Student: The target is Luciferase-like domain-containing protein, a bacterial protein, and the binder is a 63-residue minibinder.
Target sequence: MRIGFALPQIGPIGGPDAITRVARRAEELGFDSLWVLDRLLYPVNPRAPYPVGDGTLPIKYKRVLDAIETLTFAAARTERIALGTSVLNIPWYNPVLLARRLATLDVLSGGRLRVGLGIGWSPDEYEAAGASWKTRGKGADERVSALKAIWTRVRRHRLQGSEVLHRFETNSEAPSANLHGRIHTRGDETGRT
Starting binder: MLIVVKKKFKDGKTIIFLLDDDDDIDEAIEFGKKLVKTKAFEKVLKKKSGIVKLPGKYKILVL

The two are predicted to dock like this:
Amino acid sequence: MRIGFALPQIGPIGGPDAITRVARRAEELGFDSLWVLDRLLYPVNPRAPYPVGDGTLPIKYKRVLDAIETLTFAAARTERIALGTSVLNIPWYNPVLLARRLATLDVLSGGRLRVGLGIGWSPDEYEAAGASWKTRGKGADERVSALKAIWTRVRRHRLQGSEVLHRFETNSEAPSANLHGRIHTRGDETGRT
Amino acid sequence: MLIVVKKKFKDGKTIIFLLDDDDDIDEAIEFGKKLVKTKAFEKVLKKKSGIVKLPGKYKILVL
């Protein structure tokens, strides 16, 4: 059982002091990991219900810090604690640009990155990202394959063995695909997960 | 405070504590550390997916 704590990324509590305090206290108290989520916008007229609770996206989500930038900030304030995404909505991203951002965070964190990938639930966010809602399952599969291929080719330095935990949970009827992979730090070519 | 439990995939359960706007950070982290050691919490982790309310303003979401 792994026990993590979410960074204060959402709403008025979010900011550099709160992130620093949570990150350092969670590490000091022996938590396994720190977590962020991916939220692009708060829709004025939502096309789909929020998948949790009563279907209403809580108003605090009007202010959400970027997932990767928040983790990078926390990486600089911590030394050993794992840093995870739960989850990045992979169809929103150009896979080359995303792979470089995540590889950079892996280097800066000393191999503490855990990449959780998903599809999300919001047609509004897909439109804003310029991504296809209709083909989100195929788009996710293609981007997962691209990330793995890019990380295999560009891994030329010692990474601390960051891992891609899961492409997972959607609130959609489409089945989630499991994603396991490692960013190798010592030239290990086995691709162990 | 919302507590998220992810049960999927081979690494076992991942538990993520989420702060609310009115949470005291130190109290929330200390509460989270104590909660996971309780037998009551272990019983909640054996339930099917869904939301479980705890005393006060705490909720557990099991995925």
């Amino acid at each position: 059982m792994r026990i993590g704590f979410a960074l204060p990324q959402i709403g008025p509590i979010g900011g550099p002091d709160a992130i620093t305090r949570v990150a350092r206290r969670a590490e000091e108290l022996g938590f396994d990991s720190l977590w962020v989520l991916d939220r692009l916008l708060y829709p004025v007229n939502p096309r789909a219900p929020y998948p949790v609770g009563d279907g209403t996206l809580p108003i605090k989500y009007k202010r959400v810090l970027d997932a990767i930038e928040t983790l990078t900030f926390a990486a600089a304030r911590t030394e050993r604690i794992a840093l995870g995404t739960s989850v990045l909505n992979i169809p929103w991203y150009n896979p080359v640009l995303l792979a470089r951002r995540l590889a950079t965070l892996d280097v800066l964190s000393g191999g503490r990155l855990r990449v959780g990938l998903g599809i999300g639930w919001s047609p509004d966010e897909y439109e804003a990202a310029g991504a296809s809602w209709k083909t989100r399952g195929k788009g996710a599969d293609e981007r997962v394959s691209a990330l793995k291929a890019i990380w295999t080719r560009v891994r030329r330095h010692r990474l601390q063995g960051s891992e891609v935990l899961h492409r997972f949970e959607t609130n959609s009827e489409a089945p989630s695909a499991n994603l396991h992979g490692r960013i190798h730090t010592r030239g290990d070519e086995t691709g162990r997960t | 405070m919302l507590i998220v439990v992810k049960k999927k995939f081979k690494d076992g359960k991942t538990i993520i504590f989420l702060l609310d706007d009115d949470d005291d950070i130190d109290e929330a982290i200390e509460f989270g550390k104590k909660l996971v050691k309780t037998k009551a919490f272990e019983k909640v982790l054996k339930k099917k997916s869904g939301i479980v309310k705890l005393p006060g303003k705490y909720k557990i979401l099991v995925l």
Everything said here about structure and binding is an estimate from computed models, and no experiment has tested it. First mutant: D26N/E30D, both in the binder's first helix. What happens?

Tutor: Predicted binding is weaker, so the starting design stays the best design so far. In that design, the binder's Asp26 forms a salt bridge with the target's Arg21, and its Glu30 forms one with the target's Arg25. For the mutant, the model settles on no reliable placement, so there are no new contacts to read. One inference is that Asn26, being neutral, can no longer pair with an arginine's charge. Asp30 keeps its charge on a shorter side chain, and the two effects can't be separated.

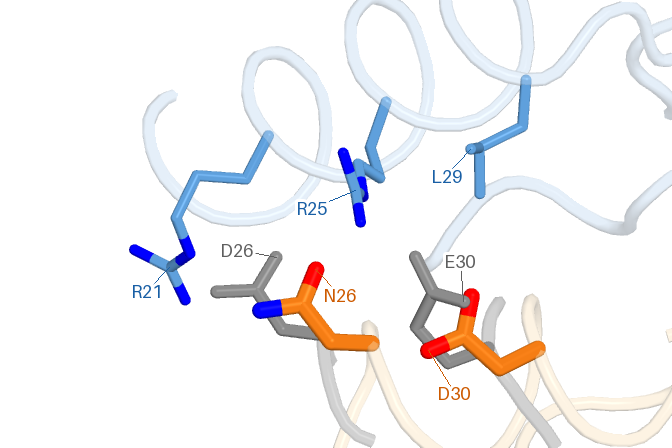
Close-up of E30D/D26N, with the old side chains in gray, the new ones in orange and the target's Arg21, Arg25 and Leu29 in blue. Throughout, dashed lines are the polar contacts of just the one model drawn; the text counts only contacts that most of the models share.

Student: What about I29V/L61M, one mutation in helix 1 and one in the third strand?

Tutor: This mutant is inferior by the score, and nothing is carried forward. The binder's Ile29 sits among the target's Phe5, Val22, Arg25 and Phe31, while Leu61 has no lasting contact with the target. Again the model gives no dependable pose. Valine is smaller than isoleucine, so it probably fills that greasy patch less well, though L61M may share the blame.

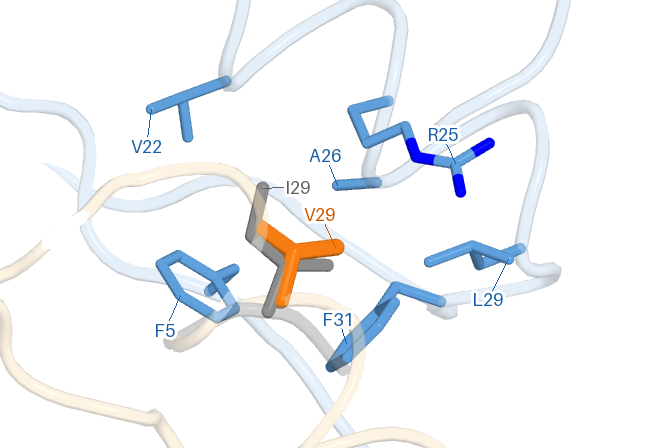
Close-up of I29V, with the old side chain in gray, the new one in orange and the target's Phe5, Val22, Arg25, Ala26, Leu29 and Phe31 in blue.

Student: Now D21E/K33R: a loop residue and a helix 1 residue, each keeping its charge.

Tutor: The prediction barely moves, and the starting design is kept. Glu21 still rests against the target's Pro12, as Asp21 did, and Arg33 still lies against the target's Leu29 and Phe31, as Lys33 did. The pose shifts a little: the binder's Leu19 loses the target's Ile13, and Glu30 loses its salt bridge with Arg25. Keeping the charge at both positions probably explains why so little changes.

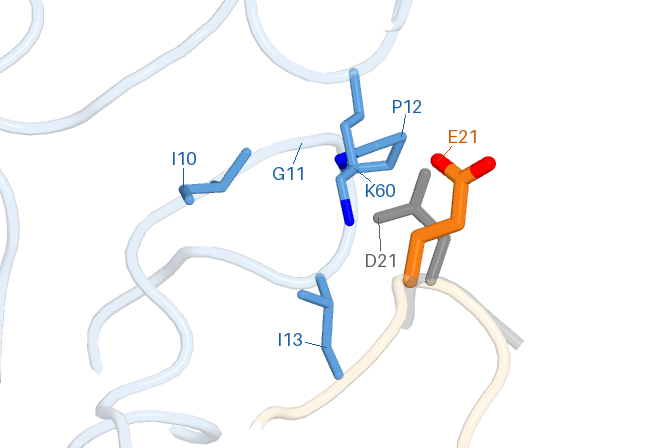
Close-up of D21E, with the old side chain in gray, the new one in orange and the target's Ile10, Gly11, Pro12, Ile13 and Lys60 in blue.

Student: Next is K13L/G32A/L45I/L63I, spread over strand 2, both helices and the C-terminal end.

Tutor: It comes out ahead in the prediction and becomes the best design so far, so all four mutations are carried forward. Residue 13 keeps its backbone hydrogen bond with the target's Arg2, and the new leucine also covers the target's Met1. Ala32 now packs against the target's Phe31, which Gly32 only grazed. Ile45 touches Met1 as lightly as Leu45 did, and residue 63 has no steady contact either way. Added nonpolar surface at 13 and 32 may help, but the four mutations were made together, so none can claim the gain.

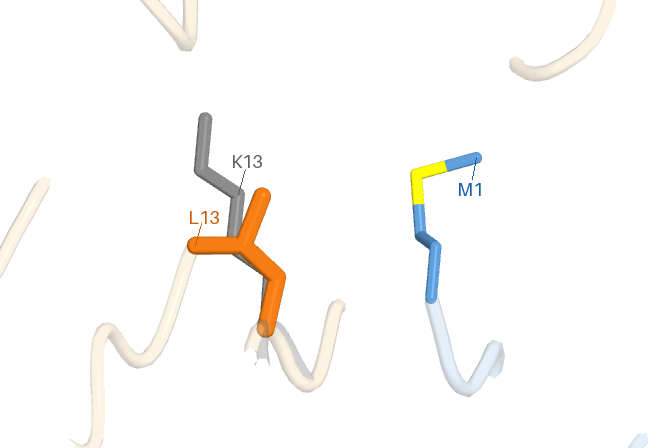
Close-up of K13L, with the old side chain in gray, the new one in orange and the target's Met1 in blue.

Student: On that background, what does K8D/K33R do? One is in strand 1, the other in helix 1.

Tutor: Predicted binding is about level, so the best design so far is unchanged. Residue 8 has no steady target contact as lysine or as aspartate. Lys33 hydrogen-bonds to the backbone of the target's Leu29 and packs on Phe31; Arg33 packs on both residues without that hydrogen bond. Several neighboring contacts also disappear, including the salt bridge between the binder's Glu30 and the target's Arg25. The contacts alone would suggest a loss, and they don't explain why none is predicted.

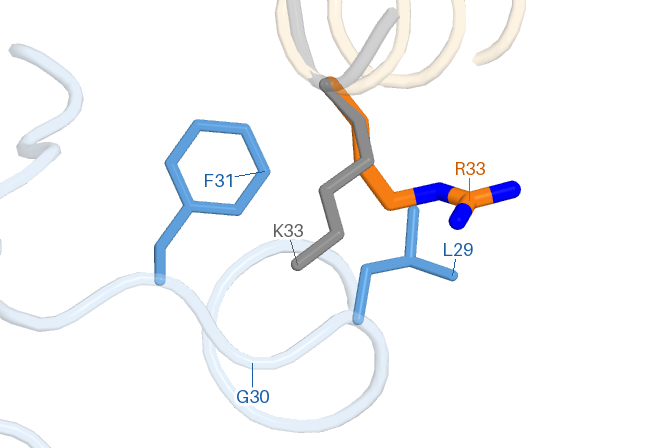
Close-up of K33R, with the old side chain in gray, the new one in orange and the target's Leu29, Gly30 and Phe31 in blue.

Student: And I15M/A32G, in strand 2 and helix 1?

Tutor: The mutant is expected to be a weaker binder and is set aside. Ile15 packs on the target's Met1 and makes backbone hydrogen bonds with Arg2 and Gly4. Met15 moves to the target's Ile3 and keeps only the Gly4 bond. Gly32 loses the contact that Ala32 had with the target's Phe31, plausibly because glycine has no side chain to offer. The two losses come together, so their shares are unknown.

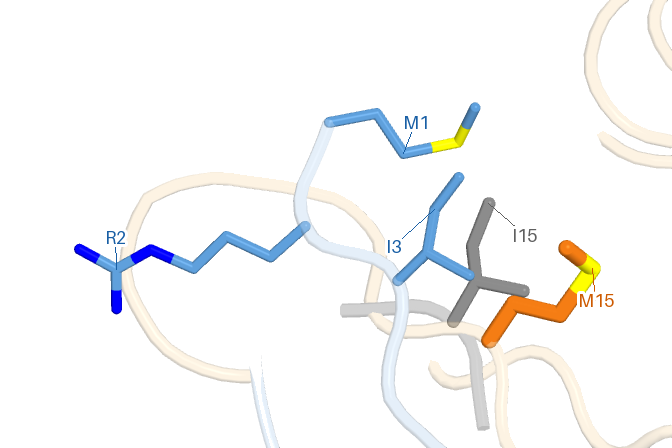
Close-up of I15M, with the old side chain in gray, the new one in orange and the target's Met1, Arg2 and Ile3 in blue.

Student: Then V5R/E30Q, which adds a positive charge in strand 1 and removes a negative one in helix 1.

Tutor: The modelled interaction gets much stronger, and both mutations join the best design so far. Arg5 only grazes the target's Tyr50 and Val52, where Val5 had no steady contact. Gln30 gives up Glu30's salt bridge with the target's Arg25 and touches Arg25 and Leu29 only lightly. Elsewhere, the binder's Phe9 now packs on the target's Trp35, and Phe41 on Met1. These contacts don't account for so large a gain, and nothing shows which mutation drives it.

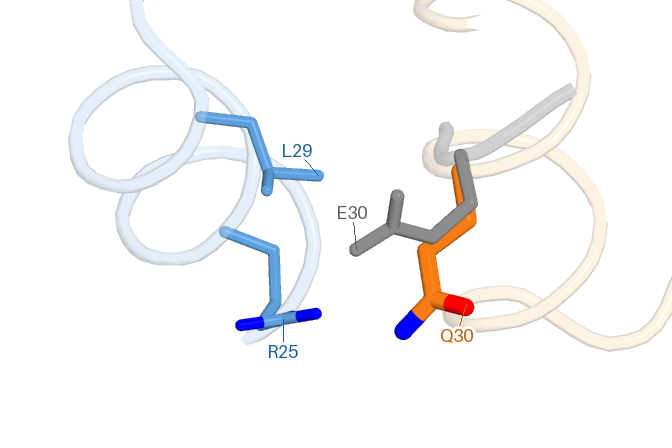
Close-up of E30Q, with the old side chain in gray, the new one in orange and the target's Arg25 and Leu29 in blue.

Student: What about D20Y/I29E? That's a loop residue plus position 29 again.

Tutor: It falls far behind in the prediction, and the best design so far stands. Tyr20 touches the target's Lys60 as faintly as Asp20 did. Ile29 had packed on the target's Phe5, Val22, Arg25, Leu29 and Phe31, but Glu29 keeps only Phe31. A charged side chain probably suits this mostly nonpolar pocket badly. The pose also shifts, and the binder's Ile25 and Ala32 lose contacts too.

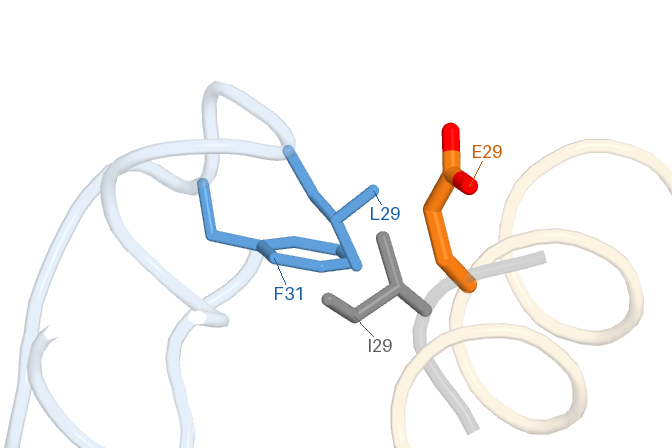
Close-up of I29E, with the old binder laid onto the new pose, the old side chain in gray, the new one in orange and the target's Leu29 and Phe31 in blue.

Student: Next, F9H/D23N, both in loops.

Tutor: Neither better nor worse, by the prediction, so neither mutation is kept. His9 loses Phe9's packing on the target's Trp35, and Asn23 merely brushes Ile13. The binder's Asp11 also loses its salt bridge with the target's Arg2. In return, Arg5 hydrogen-bonds to the backbone of the target's Arg192, and the binder's Lys7 packs on Trp35. Those gains may offset the losses.

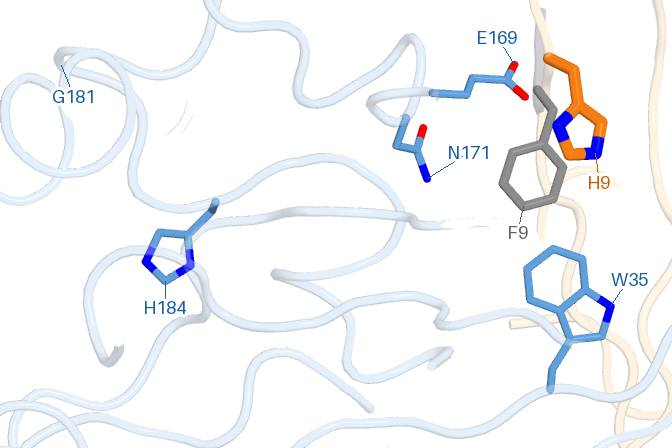
Close-up of F9H, with the old side chain in gray, the new one in orange and the target's Trp35, Glu169, Asn171, Gly181 and His184 in blue.

Student: F9L/D11L/F17K/F41L is a bigger change: two loop residues, one in strand 2 and one in helix 2.

Tutor: Predicted binding is far weaker, and the best design so far is retained. Before the change, the binder's Phe9 packs on the target's Trp35, Asp11 bridges Arg2 and Arg114, Phe17 packs on Ile3 and Phe5, and Phe41 packs on Met1. No trustworthy pose emerges afterward. Lys17 would put a charge where an aromatic ring met nonpolar side chains, which is a likely problem, but four mutations at once leave the cause open.

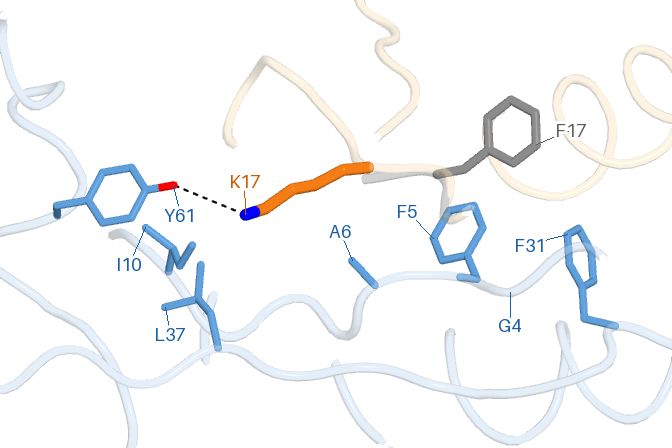
Close-up of F17K, with the old side chain in gray, the new one in orange and the target's Gly4, Phe5, Ala6, Ile10, Phe31, Leu37 and Tyr61 in blue.

Student: How does L19D/F41Y fare, with one mutation in a loop and one in helix 2?

Tutor: By the score it is greatly inferior, so it goes no further. Leu19 packs on the target's Phe5, whereas Asp19 has no steady contact. Tyr41 trades Phe41's packing on Met1 for a light touch on Ile3. Aspartate's charge is probably a poor match for Phe5, though the pose also shifts and strand 2 rearranges its contacts.

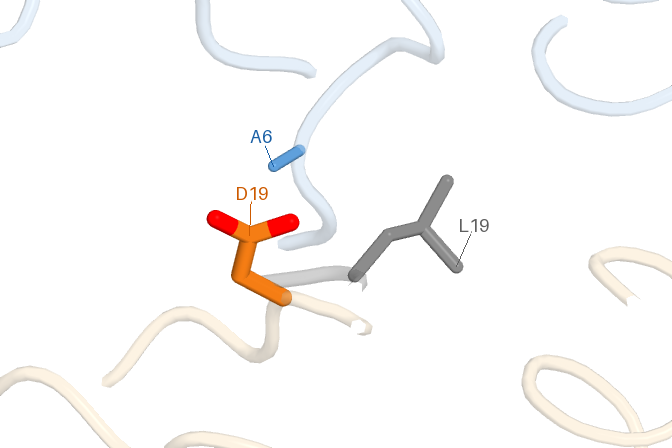
Close-up of L19D, with the old binder laid onto the new pose, the old side chain in gray, the new one in orange and the target's Ala6 in blue.

Student: Does a longer acid behave differently there? L19E/I63T pairs it with a change at the C-terminal end.

Tutor: This one also comes out behind, and the best design so far doesn't change. Glu19 does form a salt bridge with the target's Lys60, but the packing on Phe5 is gone. Thr63 only skims Val52, where Ile63 had packed. The new charge pair apparently doesn't repay the lost nonpolar contact, with I63T a possible contributor.

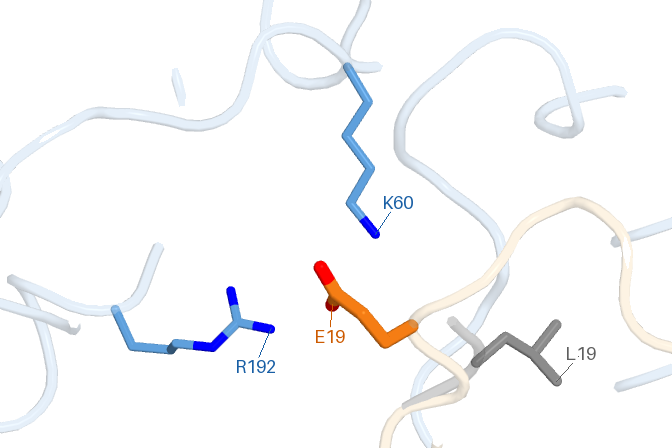
Close-up of L19E, with the old binder laid onto the new pose, the old side chain in gray, the new one in orange and the target's Lys60 and Arg192 in blue.

Student: Back to the first loop with F9K/D11G.

Tutor: The modelled interaction gets much weaker, and both mutations are dropped. Lys9 has no steady contact in place of Phe9's packing on Trp35. Gly11 makes a backbone hydrogen bond with the target's Met1, but Asp11's salt bridges with Arg2 and Arg114 are lost. Glycine has no charge to offer those arginines, which may be part of the cost.

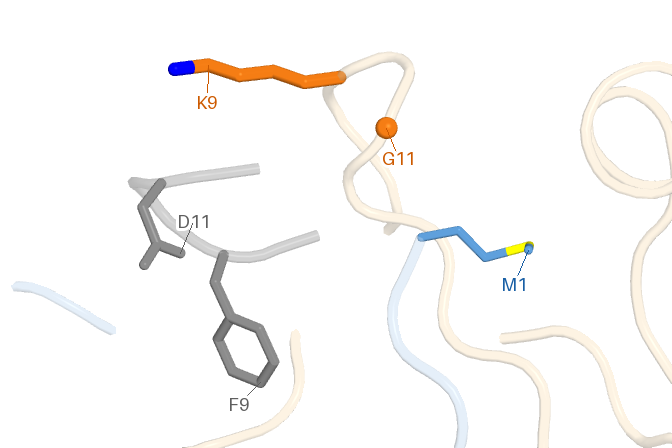
Close-up of D11G/F9K, with the old binder laid onto the new pose, the old side chains in gray, the new ones in orange and the target's Met1 in blue.

Student: T14I/Q30E makes strand 2 greasier and puts the glutamate back in helix 1. What then?

Tutor: There is no real difference in predicted binding, so Thr14 and Gln30 stay. Ile14 packs on the target's Arg2 and Trp35, just as Thr14 did. Glu30 regains the salt bridge with Arg25, yet no advantage follows. Perhaps that bridge is worth little here, though the binder's Ile15 also loses its contact with Ile3.

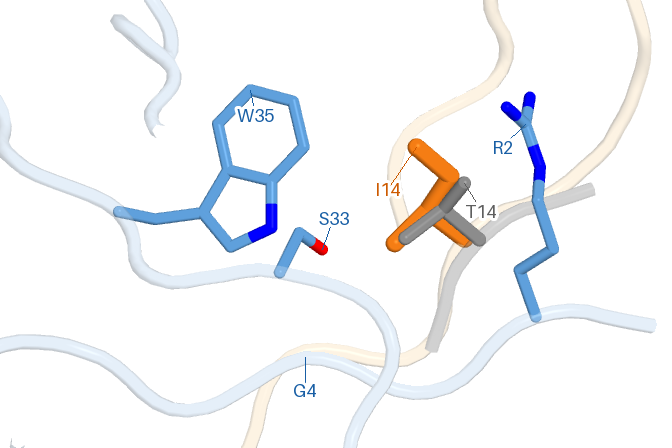
Close-up of T14I, with the old side chain in gray, the new one in orange and the target's Arg2, Gly4, Ser33 and Trp35 in blue.

Student: And I3Y/L18E, in strands 1 and 2?

Tutor: This mutant is superior by the score and becomes the best design so far, with both mutations carried forward. Tyr3 brushes the target's Lys60 as lightly as Ile3 did. Glu18 keeps Leu18's packing on Ala6 and adds a salt bridge with Lys60. Opposite charges meeting without lost packing is a plausible reason for the gain. Nearby, Arg5 also picks up a hydrogen bond to the target's Tyr61, and I3Y can't be ruled out as a contributor.

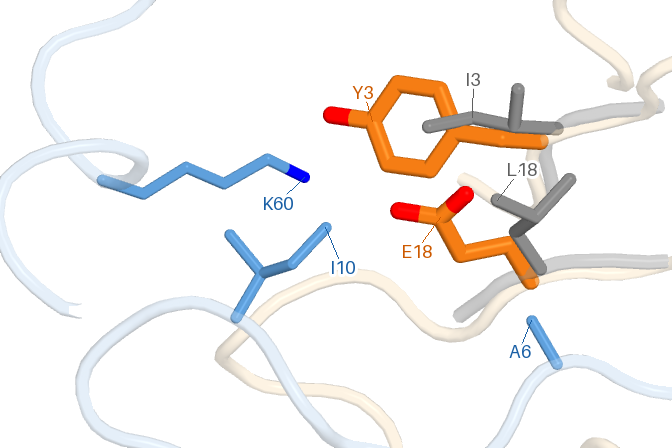
Close-up of L18E/I3Y, with the old side chains in gray, the new ones in orange and the target's Ala6, Ile10 and Lys60 in blue.

Student: What if the nonpolar residues are only reshaped, as in I16V/I29L?

Tutor: It is expected to be a weaker binder, so neither mutation is adopted. Val16 keeps the target's Phe5 and Trp35 but loses Ala6. Leu29 still packs on Phe5 and Phe31 and gains Ala26, but it loses Val22, Arg25 and Leu29. Leucine has the same size as isoleucine but a different shape, which may fit this pocket less well; the smaller Val16 may matter too.

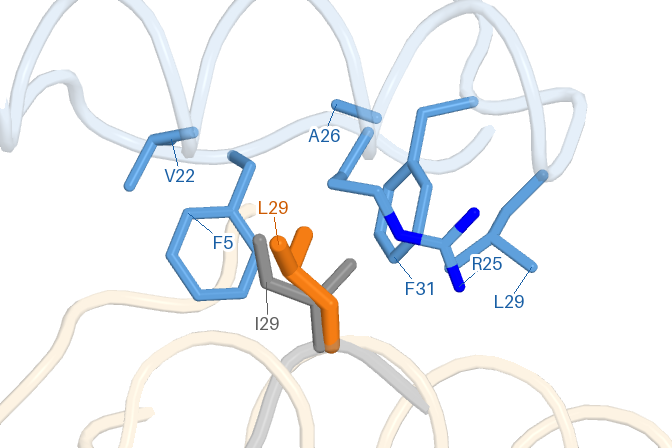
Close-up of I29L, with the old side chain in gray, the new one in orange and the target's Phe5, Val22, Arg25, Ala26, Leu29 and Phe31 in blue.

Student: Which design finishes on top, and what does this target want from a binder?

Tutor: The best overall is the I3Y/L18E mutant, which also carries K13L/G32A/L45I/L63I and V5R/E30Q. Its predicted binding is far stronger than the starting design's.
Final binder: MLYVRKKKFKDGLTIIFELDDDDDIDEAIQFAKKLVKTKAFEKVIKKKSGIVKLPGKYKILVI

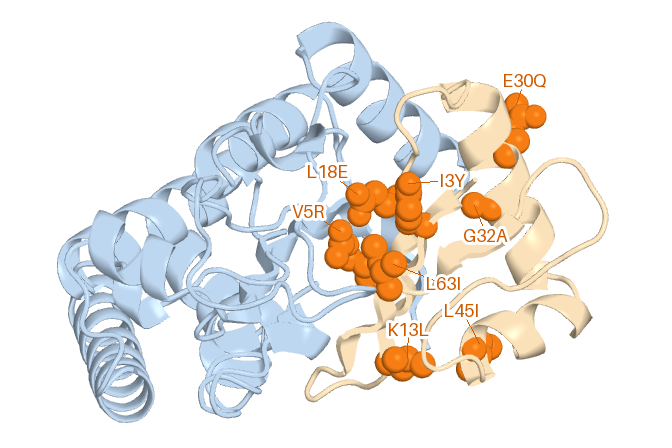
The whole final complex, with the target in pale blue, the binder in pale orange and the side chains that differ from the start shown as orange spheres.

Tutor: The predictions favor a nonpolar core on the binder. Ile29 matters most clearly: valine, glutamate and leucine there all come with weaker predicted binding, each alongside another mutation. Leu19 should stay nonpolar against the target's Phe5, since both acids tried there do worse. Ile15, Ile16 and Phe17 also look worth keeping, and strand 2 adds backbone hydrogen bonds to the target's Arg2, Gly4 and Ala6.

Charge helps at the right spots. Glu18 can reach the target's Lys60 while still packing on Ala6, and Asp26 faces Arg21. Asp11 faces Arg2 and Arg114, but its value is less certain, because F9H/D23N loses the Arg2 bridge at no predicted cost. Position 9 tolerates histidine in that mutant, while leucine and lysine appear only in losing combinations that also change Asp11.

Some positions are forgiving. Lysine and arginine look interchangeable at 33, and a salt bridge from position 30 to Arg25 isn't essential. Arg5 belongs to the mutant with the largest gain, but its own share is unknown. Above all, avoid putting a charge into the nonpolar patch around the target's Phe5 and Phe31, or trading good packing for a lone salt bridge.